The starting design is a 121-residue nanobody modelled against bacterial cytidylate kinase. It sits across a target loop and the strand that follows it, with CDR1 and CDR2 gripping that stretch and CDR3 reaching over to a neighbouring helix. None of these binders has been made or tested, so structures and binding effects alike are predictions.

Target sequence: MKDQIVPVITIDGPSGAGKGTIAQMLALDLEWNILDSGALYRTLAYFMLENGIALKDFNKKKDYIHKNFLVKFDPGIIGEPVKVIFNNKDITSKVRTEEIAKKTSDLAADPIIRDFIKPCQRDFKKPPGLIADGRDMGTVIFKDAEHKIFLTASSQERAKRRQTQLKRQGSEVNMRLLLQELEERDRKDTEREHSPLKPADSSIIIDTSNLEPEGVIKEIKKFI

Starting nanobody: EVQLVESGGGLVQPGGSLTLSCAASGFTYIPKMMAWYRQAPGKKRELVAGINLVGQTRYADSVKGRFTISRDNAKNSVYLQMNSLRAEDTAVYYCAAYVYDPRVSQVLTYWGQGTLVTVSS

Modelled complex:
Amino acid sequence: MKDQIVPVITIDGPSGAGKGTIAQMLALDLEWNILDSGALYRTLAYFMLENGIALKDFNKKKDYIHKNFLVKFDPGIIGEPVKVIFNNKDITSKVRTEEIAKKTSDLAADPIIRDFIKPCQRDFKKPPGLIADGRDMGTVIFKDAEHKIFLTASSQERAKRRQTQLKRQGSEVNMRLLLQELEERDRKDTEREHSPLKPADSSIIIDTSNLEPEGVIKEIKKFI
Amino acid sequence: EVQLVESGGGLVQPGGSLTLSCAASGFTYIPKMMAWYRQAPGKKRELVAGINLVGQTRYADSVKGRFTISRDNAKNSVYLQMNSLRAEDTAVYYCAAYVYDPRVSQVLTYWGQGTLVTVSS
């Protein structure tokens, strides 16, 4: 019996380039599985916080974490976040707090954590296919992905999209502060020597600055 | 200083051909992708053709089979061979380069000034 190849489309790019929405739309359209790599790290941070596990104790607790770290993603409904299902509970809103964001930043920088997460990410590759949303999906995790998409956008457009997202969540934030936060986050990412946000040589780069999500999907579908 | 300079635009009759060239200079890092975009009056700028560092190409549906993109990595140049030109191909054509800058861990987009292509009888 011959095994069927599981197709993978990777979508990498900076925060605010629209990759979460695009990944969601593709997964719904193709009826494929979705991996939200950022949400996976956030879920690990959530699990560790709920169980009182400090980063320094991660190796000691590794087998316990592995046994109990069961994550699924549901593309959900366009206009809403990709759903995070952890141990059969919907924790989508719980992994998007400021406390979790701070913890996630520390975890994502740690090579031990990244090595633990890699096999978890790869396990999402199952029939009929996978849409993998992240920063290093096409360069590290799924190097052999059939299609590699790198989304980019200007800092101004990225800030505008984040402002709109926050307003939908009931927050109002100054555009200049959002630009400063994005620039500071980009600077911190540059100063870390972990998985750099780099397009693969075989990536298709799409600048989303002046495209609606439907337009971006149209461009991507020309190549799948 | 980074510069993209397009050339080869002009007036051509329907069914005719043109070759657009874009010379890129001042780049520290070789572009991961180079592309041609076009913008007709009153319309949004649209992708015409793109070519990545490994030579994979993509085309807008409206130009498939008529246009061919190519690049010369040694010269940092990109070309667009346009055949079987139609009135609808009339637009300002822009060269774009997508460069990964490891110092800021970002893809930066550079644009040329544009070259006008007019297709009319």

Numbering runs sequentially along each chain, without an antibody scheme. Each mutant is built on and compared with the reference, the best design so far.

## Val54Arg/Arg58Ile/Tyr100Asp

The binder's Val54 rests against target Asp201 and Ser202, while its Tyr100 lies along Leu197, Lys198 and Pro199. Its Arg58 contacts target Ile204 and Phe223 and hydrogen-bonds to the Ile205 backbone. The predicted outcome of replacing all three is a loss of affinity.

No reliable pose emerges. Trading an aromatic ring for a short carboxylate could cost packing, but the substitutions cannot be judged separately. The starting design remains the reference.

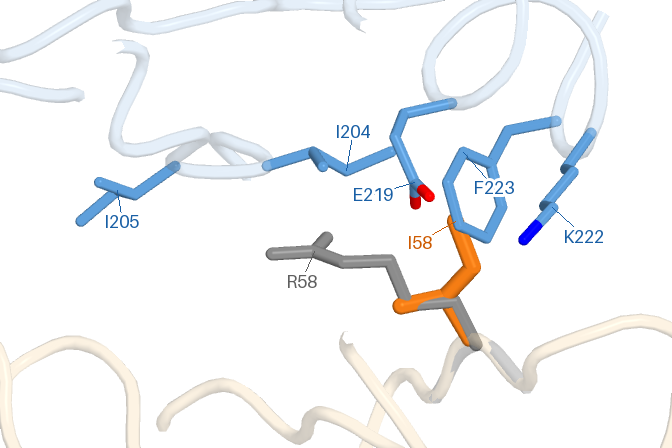
Arg58Ile laid onto the earlier pose, with the old side chain gray, the new one orange, and target residues including Ile204, Ile205 and Phe223 blue. In every panel, a dashed line is a polar contact in that particular model; the text follows the consensus of the predictions, so the two can differ.

## Gln56Lys

Gln56, in CDR2, only grazes target Ser202. Predicted affinity for the Gln56Lys mutant goes up sharply.

The lysine lies against target Ile204 and hydrogen-bonds to the Glu146 backbone. Elsewhere, binder Asp61 gains a salt bridge to target Lys218. Lysine probably suits this spot because its hydrocarbon stem can cover a nonpolar residue while its amine reaches a carbonyl. This mutant becomes the reference.

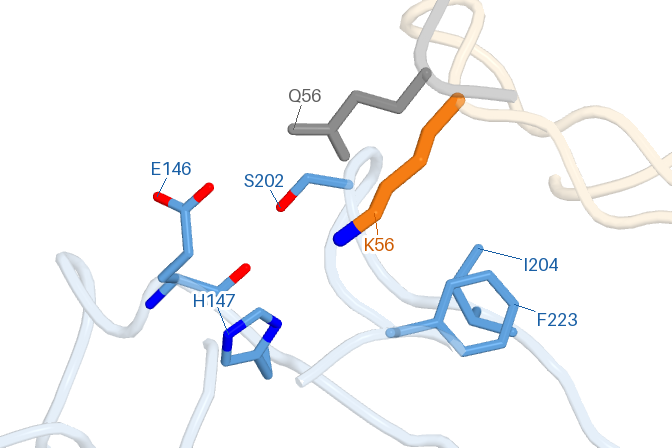
Gln56Lys with target Glu146, His147, Ser202 and Ile204.

## Ser105Ala

In CDR3, Ser105 sits against target Thr190 and hydrogen-bonds to the Leu197 backbone. My read on Ser105Ala, from the prediction, is probably a large loss in affinity.

The mutant cannot be placed on the target with confidence. Alanine removes only a hydroxyl, which suggests that this small polar group helps seat or shape CDR3. Serine stays.

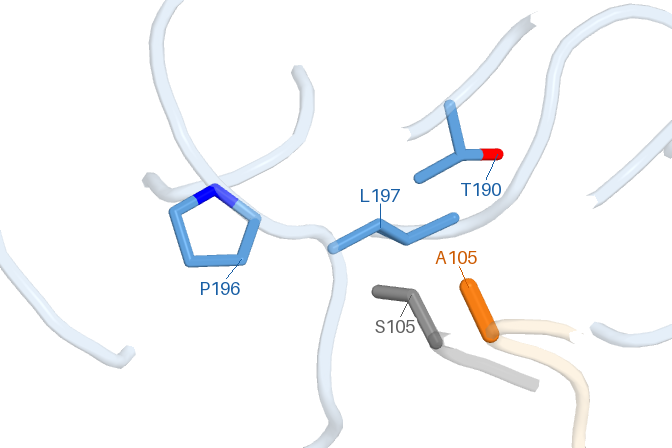
Ser105Ala with target Thr190, Pro196 and Leu197.

## Lys32Tyr/Arg58Gly/Thr109Ser

Binder Lys32 touches target Pro199 and forms a salt bridge with Asp201, close to the like charge of Lys198. Binder Arg58 now contacts target Phe223, pairs with Glu219 and bonds to the Ile205 backbone, while binder Thr109 brushes Asp207. One would expect the triple mutant to bind much more tightly than the reference.

Tyr32 spreads over target Pro199, Ala200, Asp201 and Ile205, whereas Gly58 and Ser109 make little contact. Binder Met33 gains packing against target Ile204 and Phe223, and binder Leu47 against Glu219, although Asp61 loses its salt bridges to target Lys218 and Lys222. Removing the bulky arginine may let the surfaces settle closer, but this mutant alone cannot assign credit. All three substitutions enter the reference.

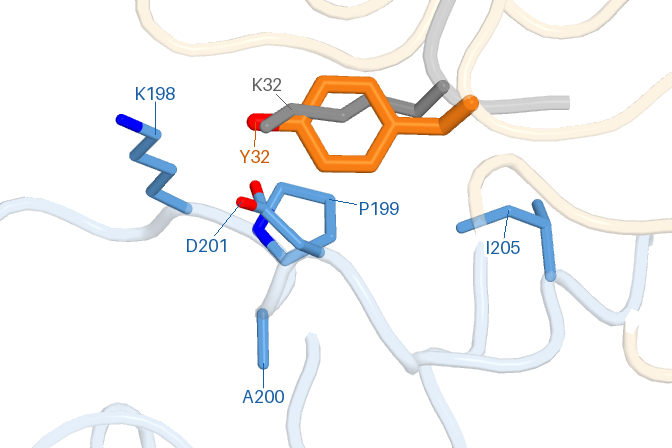
Lys32Tyr with target Lys198, Pro199, Ala200, Asp201 and Ile205.

## Gly58Ala

The binder's Gly58 lies just within reach of target Lys222 and Phe223. Should the binder carry Gly58Ala, its affinity is predicted to fall steeply.

The added methyl group meets Phe223, but other contacts disappear: binder Tyr32 leaves target Ile205, Met33 leaves Phe223, and Leu47 loses its backbone hydrogen bond to Lys222. Even a small side chain seems to act as a wedge here, making one contact at the expense of its neighbours. The reference keeps glycine.

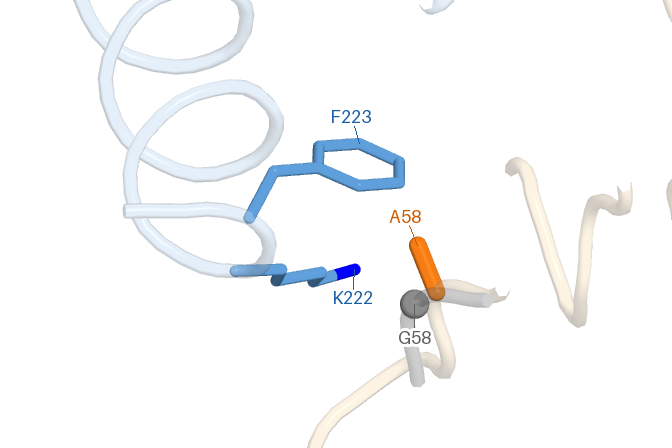
Gly58Ala with target Lys222 and Phe223.

## Val54His/Tyr100Asp/Ser105Leu

Binder Val54 contacts target Asp201 and Ser202, and binder Ser105 contacts Thr190. Tyr100 covers the target from Leu197 to Pro199 and hydrogen-bonds to the Leu197 backbone. When these substitutions are introduced into the reference, modelled binding is greatly weakened.

There is no dependable pose to inspect. Both mutants containing Tyr100Asp have fared poorly, consistent with a need for the ring, though the other substitutions could be responsible. None is kept.

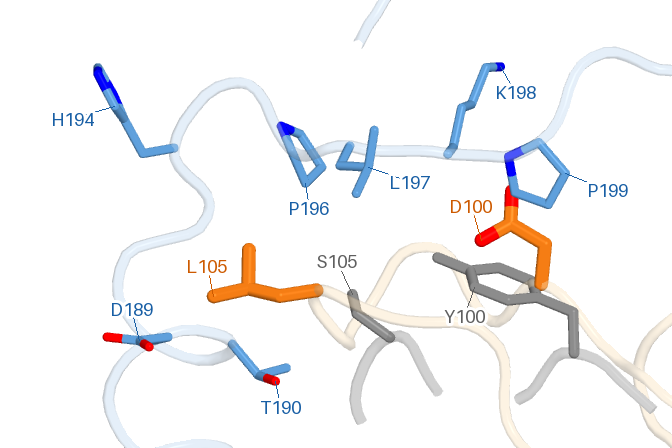
Ser105Leu and Tyr100Asp with target residues including Thr190, Leu197, Lys198 and Pro199.

## Gly58Ala/Pro102Gln/Ser109Arg

All three binder residues make only glancing contact with the target: Gly58 with Lys222 and Phe223, Pro102 with Thr190, and Ser109 with Asp207. For this combination, the predicted outcome is a large loss of affinity.

The mutant finds no convincing pose and is set aside. Gly58Ala was damaging alone and may be explanation enough, so we learn little about the other two positions.

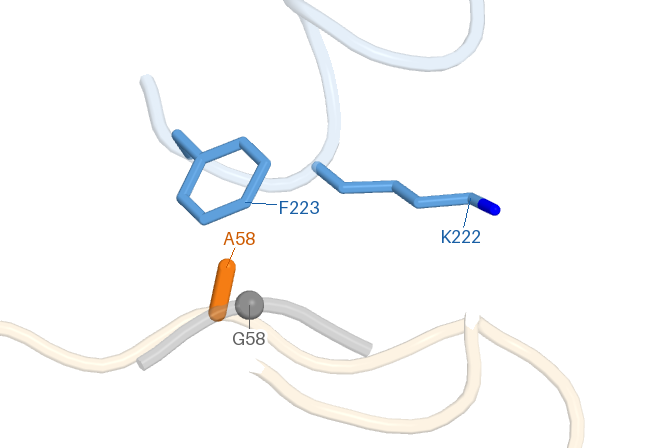
The Gly58Ala site of the triple mutant, with target Lys222 and Phe223.

## Tyr32Lys

This substitution restores the original CDR1 lysine in place of the tyrosine covering target Pro199, Ala200, Asp201 and Ile205. Predicted affinity stays about the same.

Lys32 regains its salt bridge with Asp201 and touches Ile205. Binder Asn52 and Val107 add packing against target Ser202 and Ile205, respectively. Charge pairing apparently serves about as well as aromatic packing here. That points to the other substitutions as the source of the earlier triple mutant's gain, most plausibly Arg58Gly, given that position's sensitivity. Tyr32 stays in the reference.

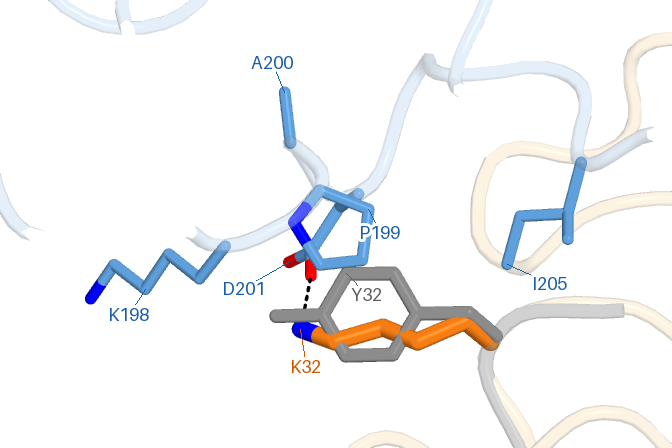
Tyr32Lys with target Lys198, Pro199, Asp201 and Ile205.

## Gly50Leu/Lys56His/Tyr98Val

Binder Gly50 skims target Phe223, and binder Tyr98 rests on Ile205 and Asp207. Lys56 lies along target Ile204, hydrogen-bonding to His147 and the Glu146 backbone. I read the prediction for this trio as a probable large loss in affinity.

With the pose uncertain, the reasons are conjecture: leucine may crowd Phe223, histidine lacks lysine's reach, and valine covers less surface than tyrosine. The reference is unchanged.

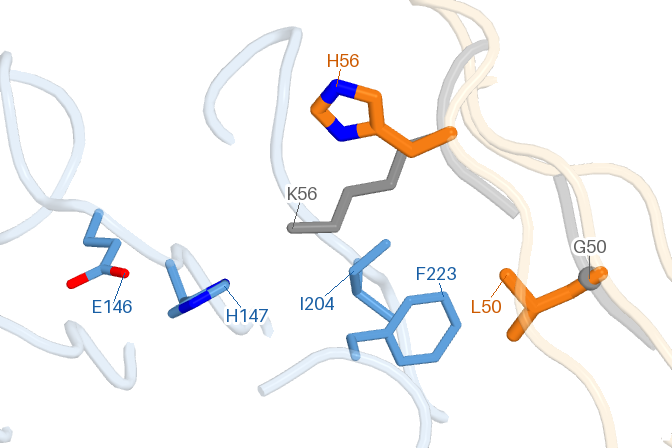
Lys56His and Gly50Leu with target Glu146, His147, Ile204 and Phe223.

## Ile30Pro

Ile30, in CDR1, has no consistent contact with the target. One would expect Ile30Pro to bind about as tightly as the reference.

Proline makes no lasting contact either, and the loop appears to tolerate its restricted backbone. The substitution is not carried forward.

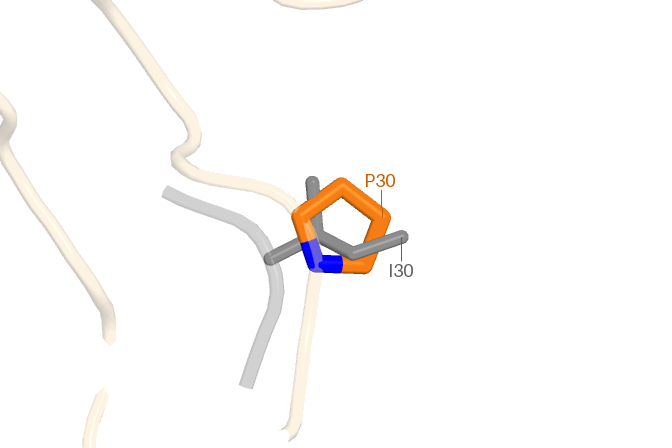
Ile30Pro, with no target residue near enough to draw.

## Gln106Arg

The binder's Gln106 lightly touches target Ser155 and Asp186. Should the binder carry Gln106Arg, its computed affinity will hold roughly steady.

Arginine grazes target Ser155 and Glu183 without forming a salt bridge, so its charge seems to add little. Binder Tyr32, Tyr100 and Ser105 lose interactions with target Ile205, the Leu197 backbone and Thr190, respectively, at no evident cost. Glutamine stays.

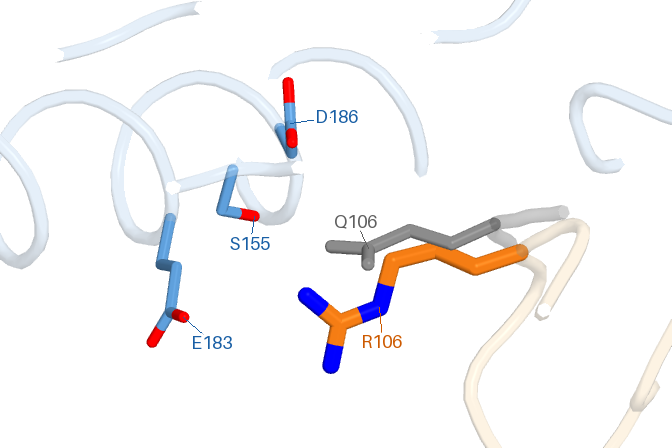
Gln106Arg with target Ser155, Glu183 and Asp186.

## Val104Ser

Val104, in CDR3, makes marginal contact with target Thr190. When Val104Ser is introduced, predicted binding is left essentially unchanged.

The backbone of Ser104 hydrogen-bonds to Thr190, while neighbouring Ser105 loses its packing there. These changes may offset each other, and the reference retains valine.

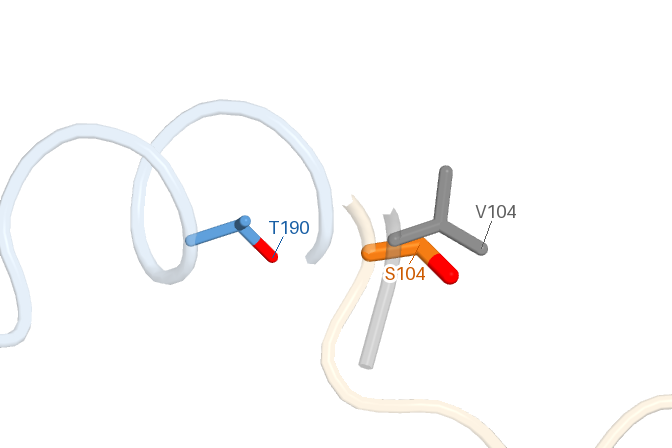
Val104Ser with target Thr190.

## Gly50Asp

Binder Gly50 only just reaches target Phe223. The predicted outcome for Gly50Asp is a large loss of affinity.

No trustworthy pose results. Aspartate probably pushes both bulk and a poorly solvated charge against the aromatic ring, and crowding would also fit the earlier mutant containing Gly50Leu. Glycine is retained.

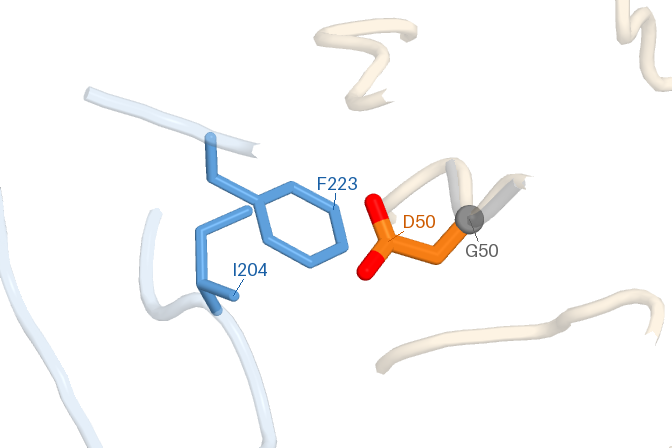
Gly50Asp laid onto the earlier pose, with target Ile204 and Phe223.

## Lys56Ala/Gly58Met/Ser105Asp

Binder Lys56 engages target Glu146, His147 and Ile204. Gly58 sits near target Lys222 and Phe223, and Ser105 rests on target Thr190. Predicted affinity for this mutant goes down sharply.

Ala56 loses the lysine's hydrogen bonds and scarcely reaches Ile204, which Met58 now contacts. Asp105 forms a salt bridge with target Arg135, bonds to the Leu197 backbone and lies against Thr190, Pro196 and Leu197. Binder Tyr32 and Tyr98 also pick up target Lys198 and Thr152. Yet the same contacts vanish as with Gly58Ala, suggesting that a wedge at position 58, perhaps together with the missing lysine, outweighs these additions. The reference stands.

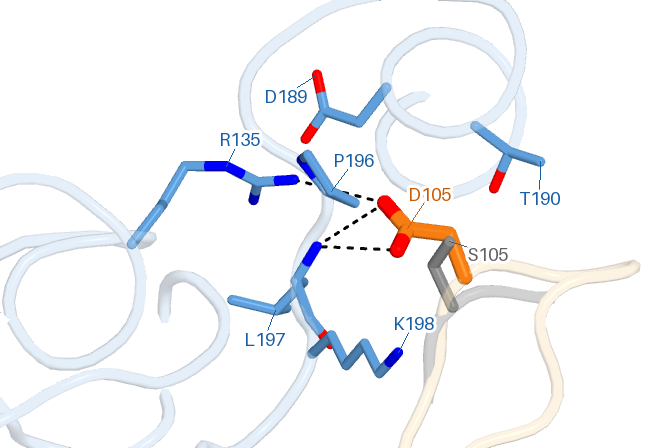
Ser105Asp with target residues including Arg135, Thr190, Pro196 and Leu197.

## What this target wants

The best design overall is Lys32Tyr/Gln56Lys/Arg58Gly/Thr109Ser, predicted to bind far more tightly than the starting nanobody.

Final sequence: EVQLVESGGGLVQPGGSLTLSCAASGFTYIPYMMAWYRQAPGKKRELVAGINLVGKTGYADSVKGRFTISRDNAKNSVYLQMNSLRAEDTAVYYCAAYVYDPRVSQVLSYWGQGTLVTVSS

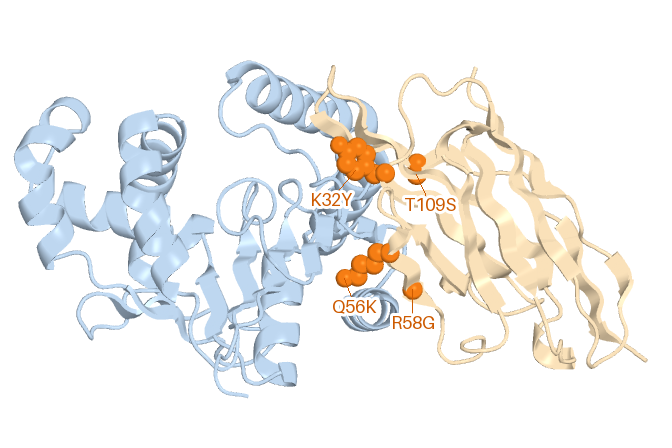
The whole final complex, with the target pale blue, the binder pale orange and side chains that differ from the start as orange spheres.

The confidently modelled interface centres on the target's Leu197 to Asp207 stretch and the helix bearing Phe223. The binder covers this surface with aromatic and nonpolar side chains at Met33, Leu47, Leu53, Val54, Tyr98, Tyr100 and Val107, while Asn52 hydrogen-bonds to the target backbone. None of these was varied alone, so their roles are largely inferred from contacts.

The predictions most clearly favor a long hydrogen-bond donor, lysine, at binder position 56, serine over alanine at 105, and glycine at 50 and 58. Position 32 accepts tyrosine or lysine, and positions 30, 104 and 106 tolerate the substitutions tried. The predictions also favor keeping the rings at 98 and 100, though less conclusively. Above all, they argue against adding bulk or charge at the two glycines facing Phe223, where the target appears to need room.